Target, a zinc-ribbon domain-containing protein from the Mycobacterium simiae complex: MSTEQPSDGNSLVDQYPEIAWEWDSKLNHPLTANMITPGSKRKVGWVCSTCEHKWQARVNSRTRGGHRCPACGRRAAGKAKSAPRPGESLAEMLPEVAAEWHPTLNGDLTPYDVGISSNKRVWWLCRSCGNEWQIQVSNRRHGAACKKCASKAMTIPKPGNG
Starting design, a 67-residue minibinder: NSYERMLLARLERMMRQYRRMMEDMKKNGASPEAMEEASMKYLILQRMKQKLMKARAARLAREAAQQ

A model of the two together, with the target as the first chain:
Amino acid sequence: MSTEQPSDGNSLVDQYPEIAWEWDSKLNHPLTANMITPGSKRKVGWVCSTCEHKWQARVNSRTRGGHRCPACGRRAAGKAKSAPRPGESLAEMLPEVAAEWHPTLNGDLTPYDVGISSNKRVWWLCRSCGNEWQIQVSNRRHGAACKKCASKAMTIPKPGNG
Amino acid sequence: NSYERMLLARLERMMRQYRRMMEDMKKNGASPEAMEEASMKYLILQRMKQKLMKARAARLAREAAQQ
Repeated sequence: MSTEQPSDGNSLVDQYPEIAWEWDSKLNHPLTANMITPGSKRKVGWVCSTCEHKWQARVNSRTRGGHRCPACGRRAAGKAKSAPRPGESLAEMLPEVAAEWHPTLNGDLTPYDVGISSNKRVWWLCRSCGNEWQIQVSNRRHGAACKKCASKAMTIPKPGNG
Repeated sequence: NSYERMLLARLERMMRQYRRMMEDMKKNGASPEAMEEASMKYLILQRMKQKLMKARAARLAREAAQQ
């Protein structure tokens, strides 16, 4: 009963919150991510935050072993072949575009992992209106922007306060 | 950098969204299991924010030392 709670600061949630986000709460109930340590050998269910693939794996294989979603692993082989040279990533070349990179829907892919001419379709979050959409990185470089903001450009409201 | 600022802002927005969602779930009589799941997601977001802020601080310290 009380033995299911790790010491303060030592749970999966505390040390590996990005992995804990993928905890399959329905399959794993009543076990929750704050009741288990990162070193646990217990095999539990996971849901990929990127592609929603479900799988089972030991907690320590996710944390210490670094194992990830198997479906995303197949995509990662292509990612390594298209990685930009240092200094040539989206984050480094076009930081204002990279600022609209979606924080949670792109999985492990970051603006440092793609170049400005990449044809990868990734998720974006509009800084102006909060719209979420998916387009190729290269299209963003060439001026493709949030469709909701583009449709509102015909009736641009003035700011209402100072 | 602009990417890190955006990620922090997004985490804070998600945390507010989960807080509001949990308030609505209480009004609608959501199951204890649903409430516990939402609370866990909120805690995880807090830890993500904390981890990001620590990583940012460590990165800035290393960049300053590269002078």

Every structure and every binding effect described here was computed, not measured in a lab.

The modelled site centers on a target helix that runs from V13 to W21, with S25, N34 and P103 nearby. The binder meets it with two helices. From its second helix, I44 packs on the target's V13, P17, A20 and W21, while L43, L45 and M48 add more greasy contact. Around them sit charged and polar partners: the binder's R47 pairs with the target's D14, K51 with E18, E37 hydrogen-bonds to S25, and K41 hydrogen-bonds to the backbone of W21 and packs on its ring. M40 lies against N34. From the first helix, M14 and Y18 reach W21, and M6 reaches P103.

Each trial changes the working design, which moves on only when a variant is predicted to be better.

## Trial 1: N1Q and L45K

What happens when L45, in the second helix, becomes lysine, alongside N1Q at the chain's start?

Prediction: the pair is strongly disfavored by the calculation, and the working design stays. L45 packs on the target's W21, whereas N1 has no steady contact. The variant has no reliably placed interface to compare. A likely reason is that a charged chain replaces a greasy one beside W21.

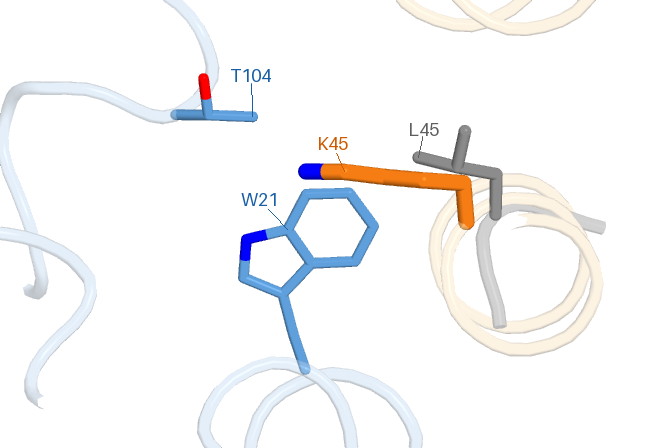
L45K, with the old side chain in gray, the new one in orange and the target's W21 and T104 in blue, the variant laid onto the earlier pose. Each close-up shows one of several predicted models, with close polar atoms joined by dashes; the discussion ignores those that don't recur across predictions.

## Trial 2: Y3R, I44M and K51M

Can I44 and K51 both become methionine while Y3 becomes arginine?

Prediction: the effect is strongly negative, so nothing is carried forward. I44 touches V13, P17, A20 and W21 of the target, and K51 pairs with its E18. Y3 has no steady contact here. The model no longer settles on a binding arrangement. K51M removes a charge that E18 would favor, which may contribute.

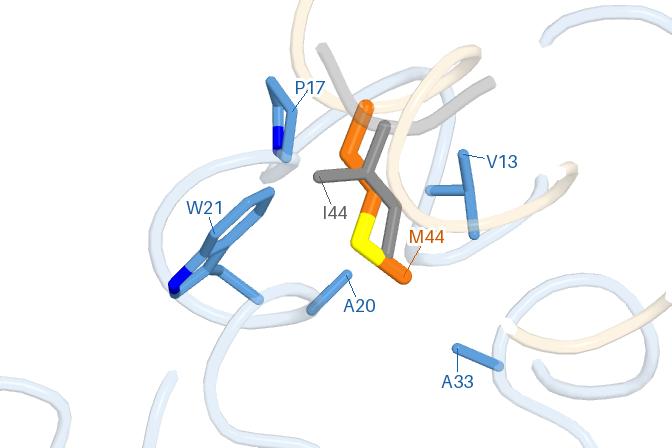
I44M beside the target's V13, P17, A20, W21 and A33.

## Trial 3: Y3N and Y18E

What if two first-helix tyrosines turn polar, one to asparagine and one to glutamate?

Prediction: the calculation is neutral, and the working design is kept. E18 loses the packing that Y18 had on the target's W21. The binder's K41 also loses its hydrogen bond to the W21 backbone, and R47 its packing on D14. N3, like Y3, makes no steady contact. Contacts are lost without a predicted penalty, which the contacts alone don't explain.

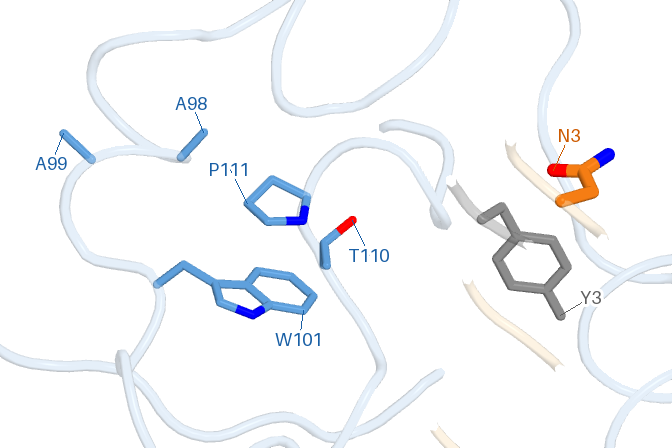
Y3N near the target's A98, A99, W101, T110 and P111.

## Trial 4: R13K, E37K and R47W

Can tryptophan stand in for R47, with lysine at positions 13 and 37?

Prediction: this combination is strongly disfavored by the calculation and is dropped. R47 packs on the target's V13, D14 and P17 and forms a salt bridge with D14; E37 hydrogen-bonds to S25. No dependable pose remains. Tryptophan cannot supply R47's positive charge, a plausible part of the loss, though the trial can't separate the replacements.

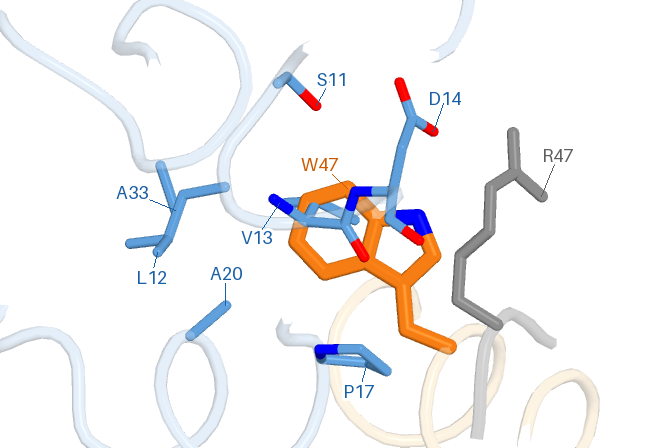
R47W laid onto the earlier pose, with the target's S11, L12, V13, D14, P17, A20 and A33.

## Trial 5: E33Y, M40Q and K41L

Does the second helix accept leucine at 41, glutamine at 40 and tyrosine at 33?

Prediction: the effect is negative by a wide margin, and the working design is unchanged. K41 both hydrogen-bonds to the backbone of the target's W21 and packs on that residue, while M40 packs on N34. The variant's interface can't be modelled with confidence. Leucine could still offer grease but not K41's hydrogen bond, which may matter.

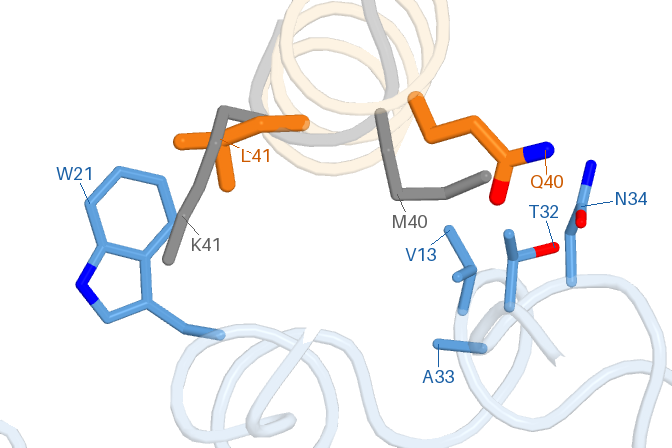
K41L and M40Q laid onto the earlier pose, near the target's V13, W21, T32, A33 and N34.

## Trial 6: N1S, E37N and K41D

What does aspartate do at position 41, combined with N1S and E37N?

Prediction: the calculation strongly disfavors it, and the earlier residues remain. K41's contacts with the target's W21 and E37's hydrogen bond to S25 are both put at risk, and the modelled complex loses its definition. K41D reverses a charge and shortens the side chain, so it is a poor stand-in for lysine. That is an inference, since three positions change together.

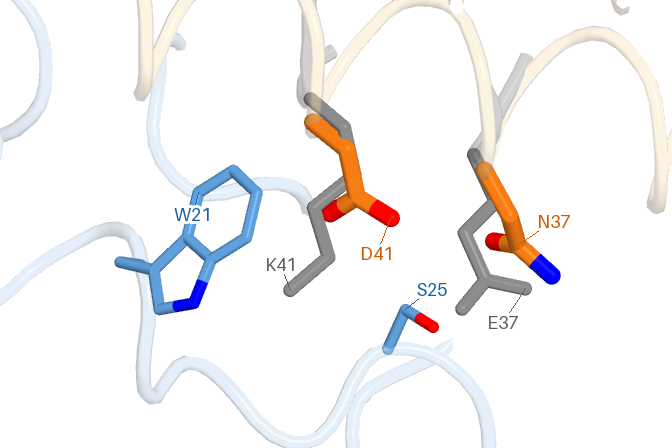
K41D and E37N laid onto the earlier pose, beside the target's W21 and S25.

## Trial 7: Y3F, R13L and I44Y

Is there room for tyrosine at 44, with phenylalanine at 3 and leucine at 13?

Prediction: a large negative effect, so the working design holds. Of the three original residues, only I44 has steady contacts, with the target's V13, P17, A20 and W21. No trustworthy interface is predicted afterward. Tyrosine is bulkier and more polar than isoleucine, which may not suit this greasy spot.

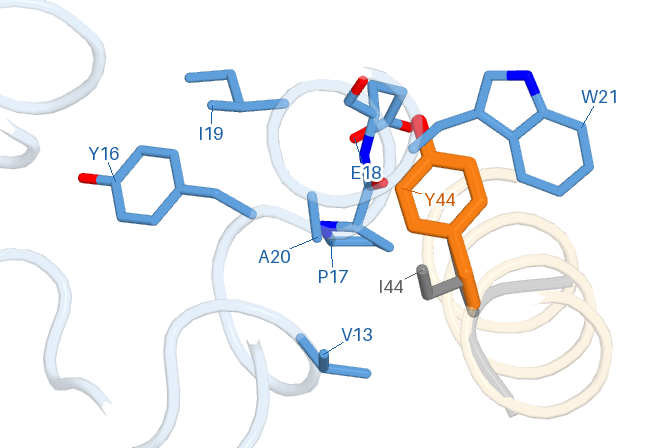
I44Y laid onto the earlier pose, with the target's V13, Y16, P17, E18, I19, A20 and W21.

## Trial 8: S2L, M6A and S39A

What follows from leucine at 2 and alanine at 6 and 39?

Prediction: the set is favored by the calculation, and all three replacements are carried forward. Oddly, the listed contacts don't show why. M6 gives up its packing on the target's P103, A6 makes no steady contact in return, and positions 2 and 39 have none before or after. The gain belongs to the set, not to any one member.

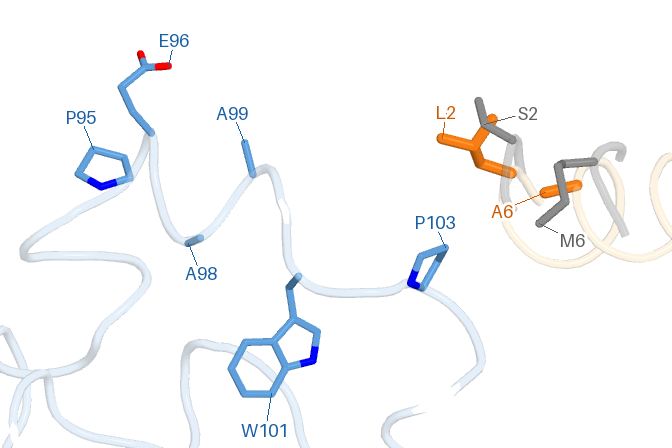
M6A and S2L near the target's P95, E96, A98, A99, W101 and P103.

## Trial 9: M15L, Y18F and M40L

Can three modest swaps, two methionines to leucine and a tyrosine to phenylalanine, be absorbed?

Prediction: they are disfavored by the calculation, and the working design stays put. F18 still packs on the target's W21, and L40 touches T32 as well as N34. The binder's R47 no longer packs on D14. That loss may contribute, but the contacts give no full explanation.

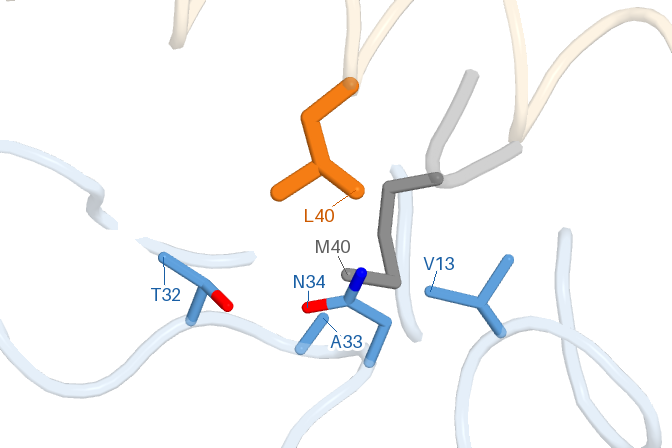
M40L beside the target's V13, T32, A33 and N34.

## Trial 10: I44Y and L45V

How does tyrosine at 44 fare when its neighbor L45 becomes valine?

Prediction: strongly negative, with no change to the working design. I44 and L45 both pack on the target's W21, and I44 also covers V13, P17 and A20. The model finds no firm placement for the variant. Valine keeps the greasy character but is smaller than leucine, so reduced packing is one possible reason.

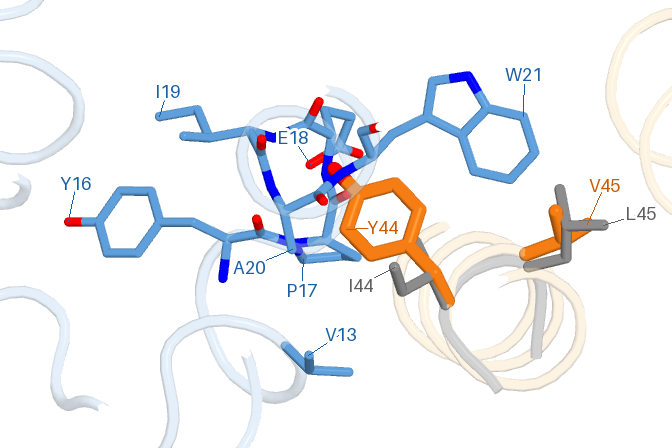
I44Y and L45V laid onto the earlier pose, near the target's V13, Y16, P17, E18, I19, A20 and W21.

## Trial 11: I44A and M48H

What if I44 shrinks to alanine and M48 becomes histidine?

Prediction: the calculation disfavors this heavily, and neither replacement is kept. I44 has its four target neighbors, and M48 packs on P17, E18 and W21. The interface becomes too uncertain to read. Alanine offers much less greasy surface than isoleucine, a likely contributor.

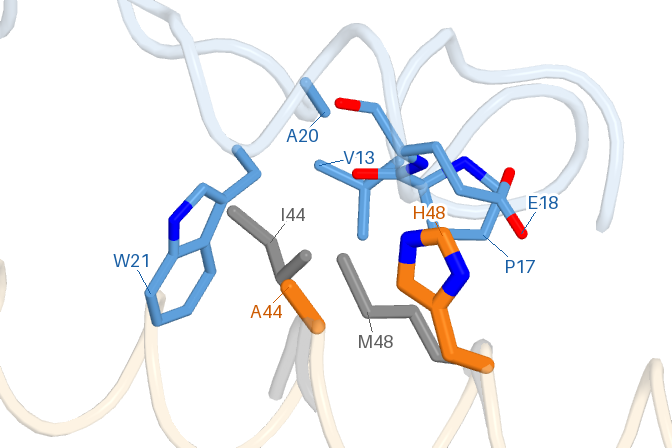
M48H and I44A laid onto the earlier pose, with the target's V13, P17, E18, A20 and W21.

## Trial 12: L7R and R10G

What happens when arginine appears at 7 and leaves 10, replaced there by glycine?

Prediction: the effect is positive, and both replacements join the working design. R7 forms a salt bridge with the target's E18, where L7 had no steady contact. G10 only grazes P103 and L125. Elsewhere in the binder, L11 now packs on P103, M14 on H102 and M48 on T104. Opposite charges at R7 and E18 offer a sensible partial reason.

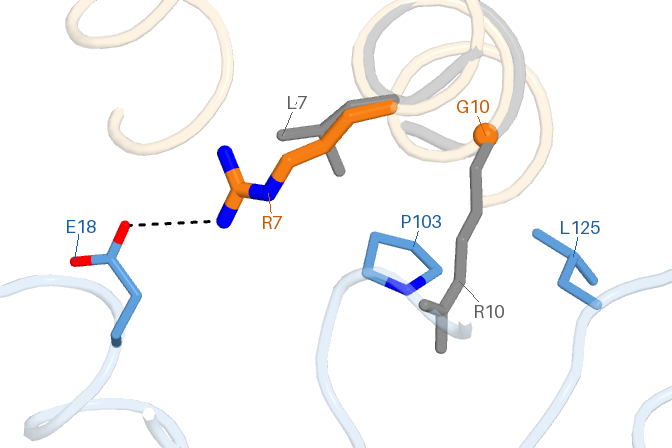
R10G and L7R near the target's E18, P103 and L125, with the old binder laid onto the new pose.

## Trial 13: L52A and A58E

Do replacements at 52 and 58, farther along the second helix, matter?

Prediction: they are favored by the calculation and carried forward. Neither position touches the target steadily before or after. Two contacts even disappear: the binder's M14 with H102, and K51's hydrogen bond to the backbone of Q15. The interface therefore offers no explanation for the gain.

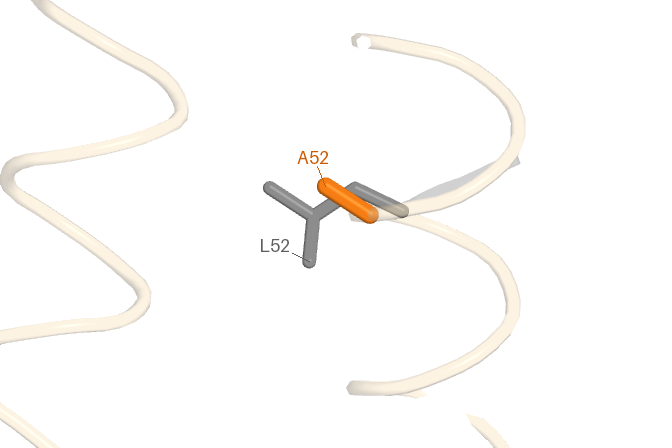
L52A, with no target residue close enough to be drawn.

## Trial 14: L2I, R13D and E37D

Can position 2 take isoleucine while 13 and 37 take aspartate?

Prediction: essentially no effect, so the working design is retained. L2 now packs on the target's P95, E96 and A99; I2 keeps only E96. D37 preserves the hydrogen bond to S25 but not the packing, and D13 loses R13's faint touch on L125 and R127. Keeping the acid at 37 may help explain the tolerance.

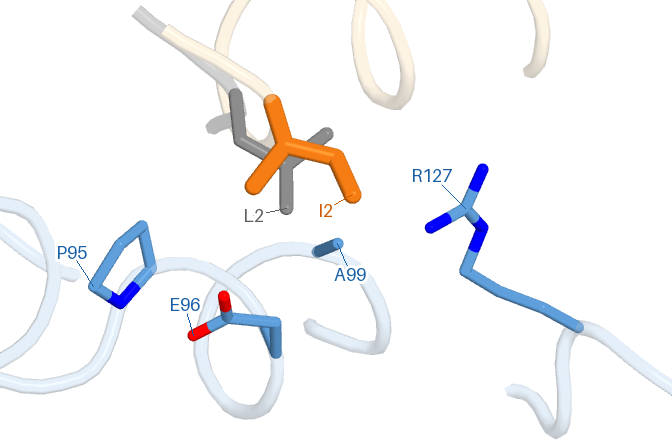
L2I near the target's P95, E96, A99 and R127.

## Trial 15: L11G, I44S and L45F

What if glycine, serine and phenylalanine replace three greasy residues at 11, 44 and 45?

Prediction: strongly disfavored by the calculation, and set aside. L11 packs on the target's P103, I44 on V13, P17, A20 and W21, and L45 on W21. No clear binding pose survives. Glycine and serine remove much of the greasy surface, which probably hurts, although L45F may also play a part.

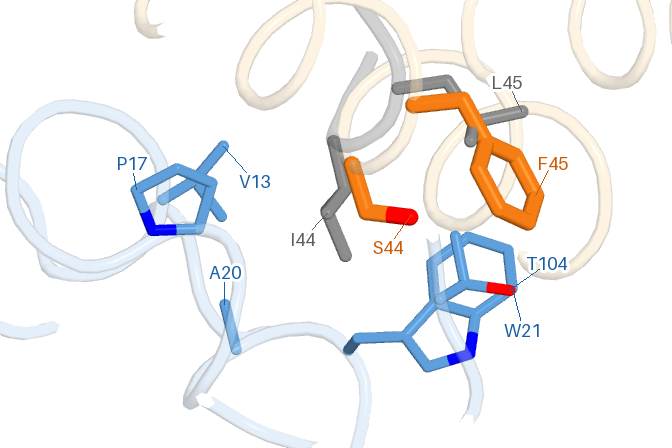
I44S and L45F laid onto the earlier pose, beside the target's V13, P17, A20, W21 and T104.

## Trial 16: Y3I, A6W and R13S

Does a large aromatic at 6 help, with isoleucine at 3 and serine at 13?

Prediction: the effect is negative, and the working design stands. W6 gains ground, packing on the target's A98, A99, W101 and P111, where A6 met only A99. But I3 keeps just Y112 of Y3's three partners, A98, P111 and Y112, and L2 loses E96 and A99. Losing Y3's aromatic ring may offset the added contact.

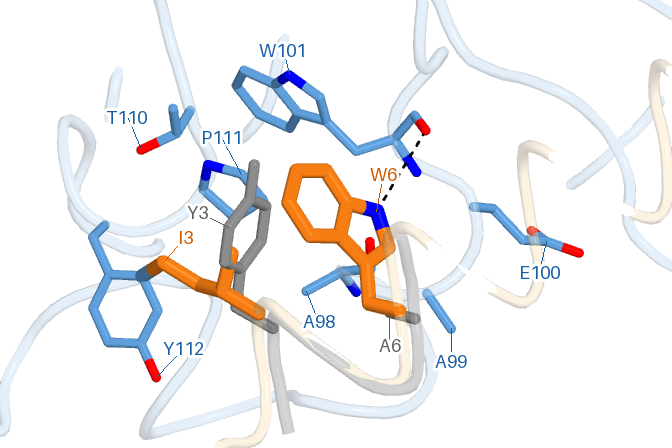
Y3I and A6W near the target's A98, A99, E100, W101, T110, P111 and Y112, with the old binder laid onto the new pose.

## Trial 17: L2W, Y3E and G10I

What do tryptophan at 2, glutamate at 3 and isoleucine at 10 do together?

Prediction: a strongly negative effect, so all three are left out. W2 and E3 make no steady contact, which clears L2 and Y3 from the target's P95, E96, A98, A99, P111 and Y112. The binder's A6 also leaves A99, M14 leaves T104, and R7 loses its hydrogen bond to the P103 backbone. Trading aromatic Y3 for a charge is a plausible contributor.

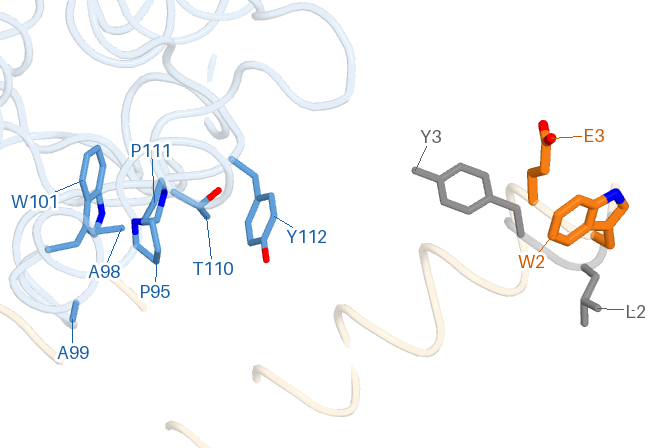
Y3E and L2W near the target's P95, A98, A99, W101, T110, P111 and Y112.

## Trial 18: M40H and M48V

Can histidine replace M40 while valine replaces M48?

Prediction: heavily disfavored by the calculation, leaving the working design as it was. V48 holds on to the target's P17 but loses E18, W21 and T104, and H40 only skims T32 and N34. L43 also drops V13. New contacts from Y3 to W101 and from K51 to the Q15 backbone don't compensate. Valine's smaller side chain may explain the thinner packing at 48.

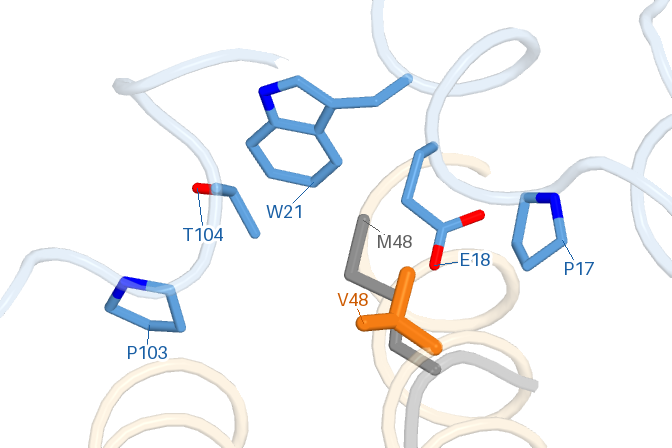
M48V beside the target's P17, E18, W21, P103 and T104.

## The overall best

The best design is the one reached in trial 13, predicted to be far better than the start. It carries S2L, M6A, L7R, R10G, S39A, L52A and A58E: NLYERARLAGLERMMRQYRRMMEDMKKNGASPEAMEEAAMKYLILQRMKQKAMKARAERLAREAAQQ

Its modelled interface keeps the original second-helix core and adds first-helix contacts: N1 hydrogen-bonds to the target's Y112, L2 and Y3 pack around P95 to A99 and P111 to Y112, and R7 pairs with E18.

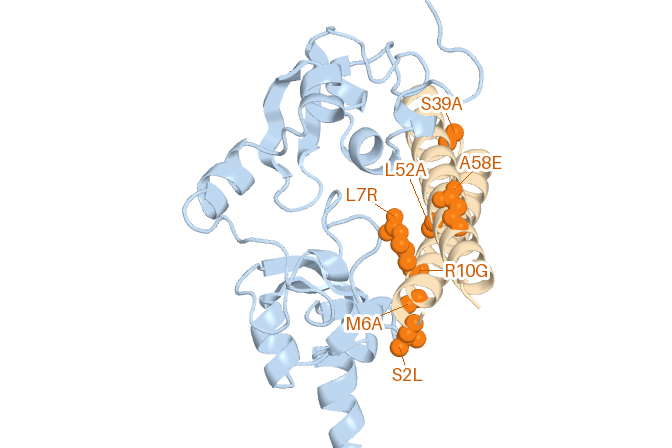
The whole final complex, with the target in pale blue, the binder in pale orange and the side chains that differ from the start as orange spheres.

## What this target wants from a binder

The predictions favor a greasy center on the second helix, facing the target's V13, P17, A20 and W21. Position 44 is the clearest case: methionine, tyrosine, alanine and serine all fail there, though always in company. Leucine at 45 and methionine at 48 also look worth keeping, with the same caution.

Around that center, charge should complement the target: positive at 47 for D14, and at 51 and 7 for E18. Lysine suits 41, beside W21. An acid suits 37, near S25, where aspartate is tolerated but lysine and asparagine appear only in failed combinations.

On the first helix, leucine at 2, tyrosine at 3, a small residue at 6 and leucine at 11 go with the best prediction. Isoleucine at 2 is tolerated, and position 18 looks forgiving, since glutamate there costs nothing in its one trial.

The main things to avoid are polar or undersized residues in the greasy center and lost or reversed charges at its edge. Extra contact is no guarantee, as A6W shows, and the gains that came with S39A, L52A and A58E remain unexplained by contacts.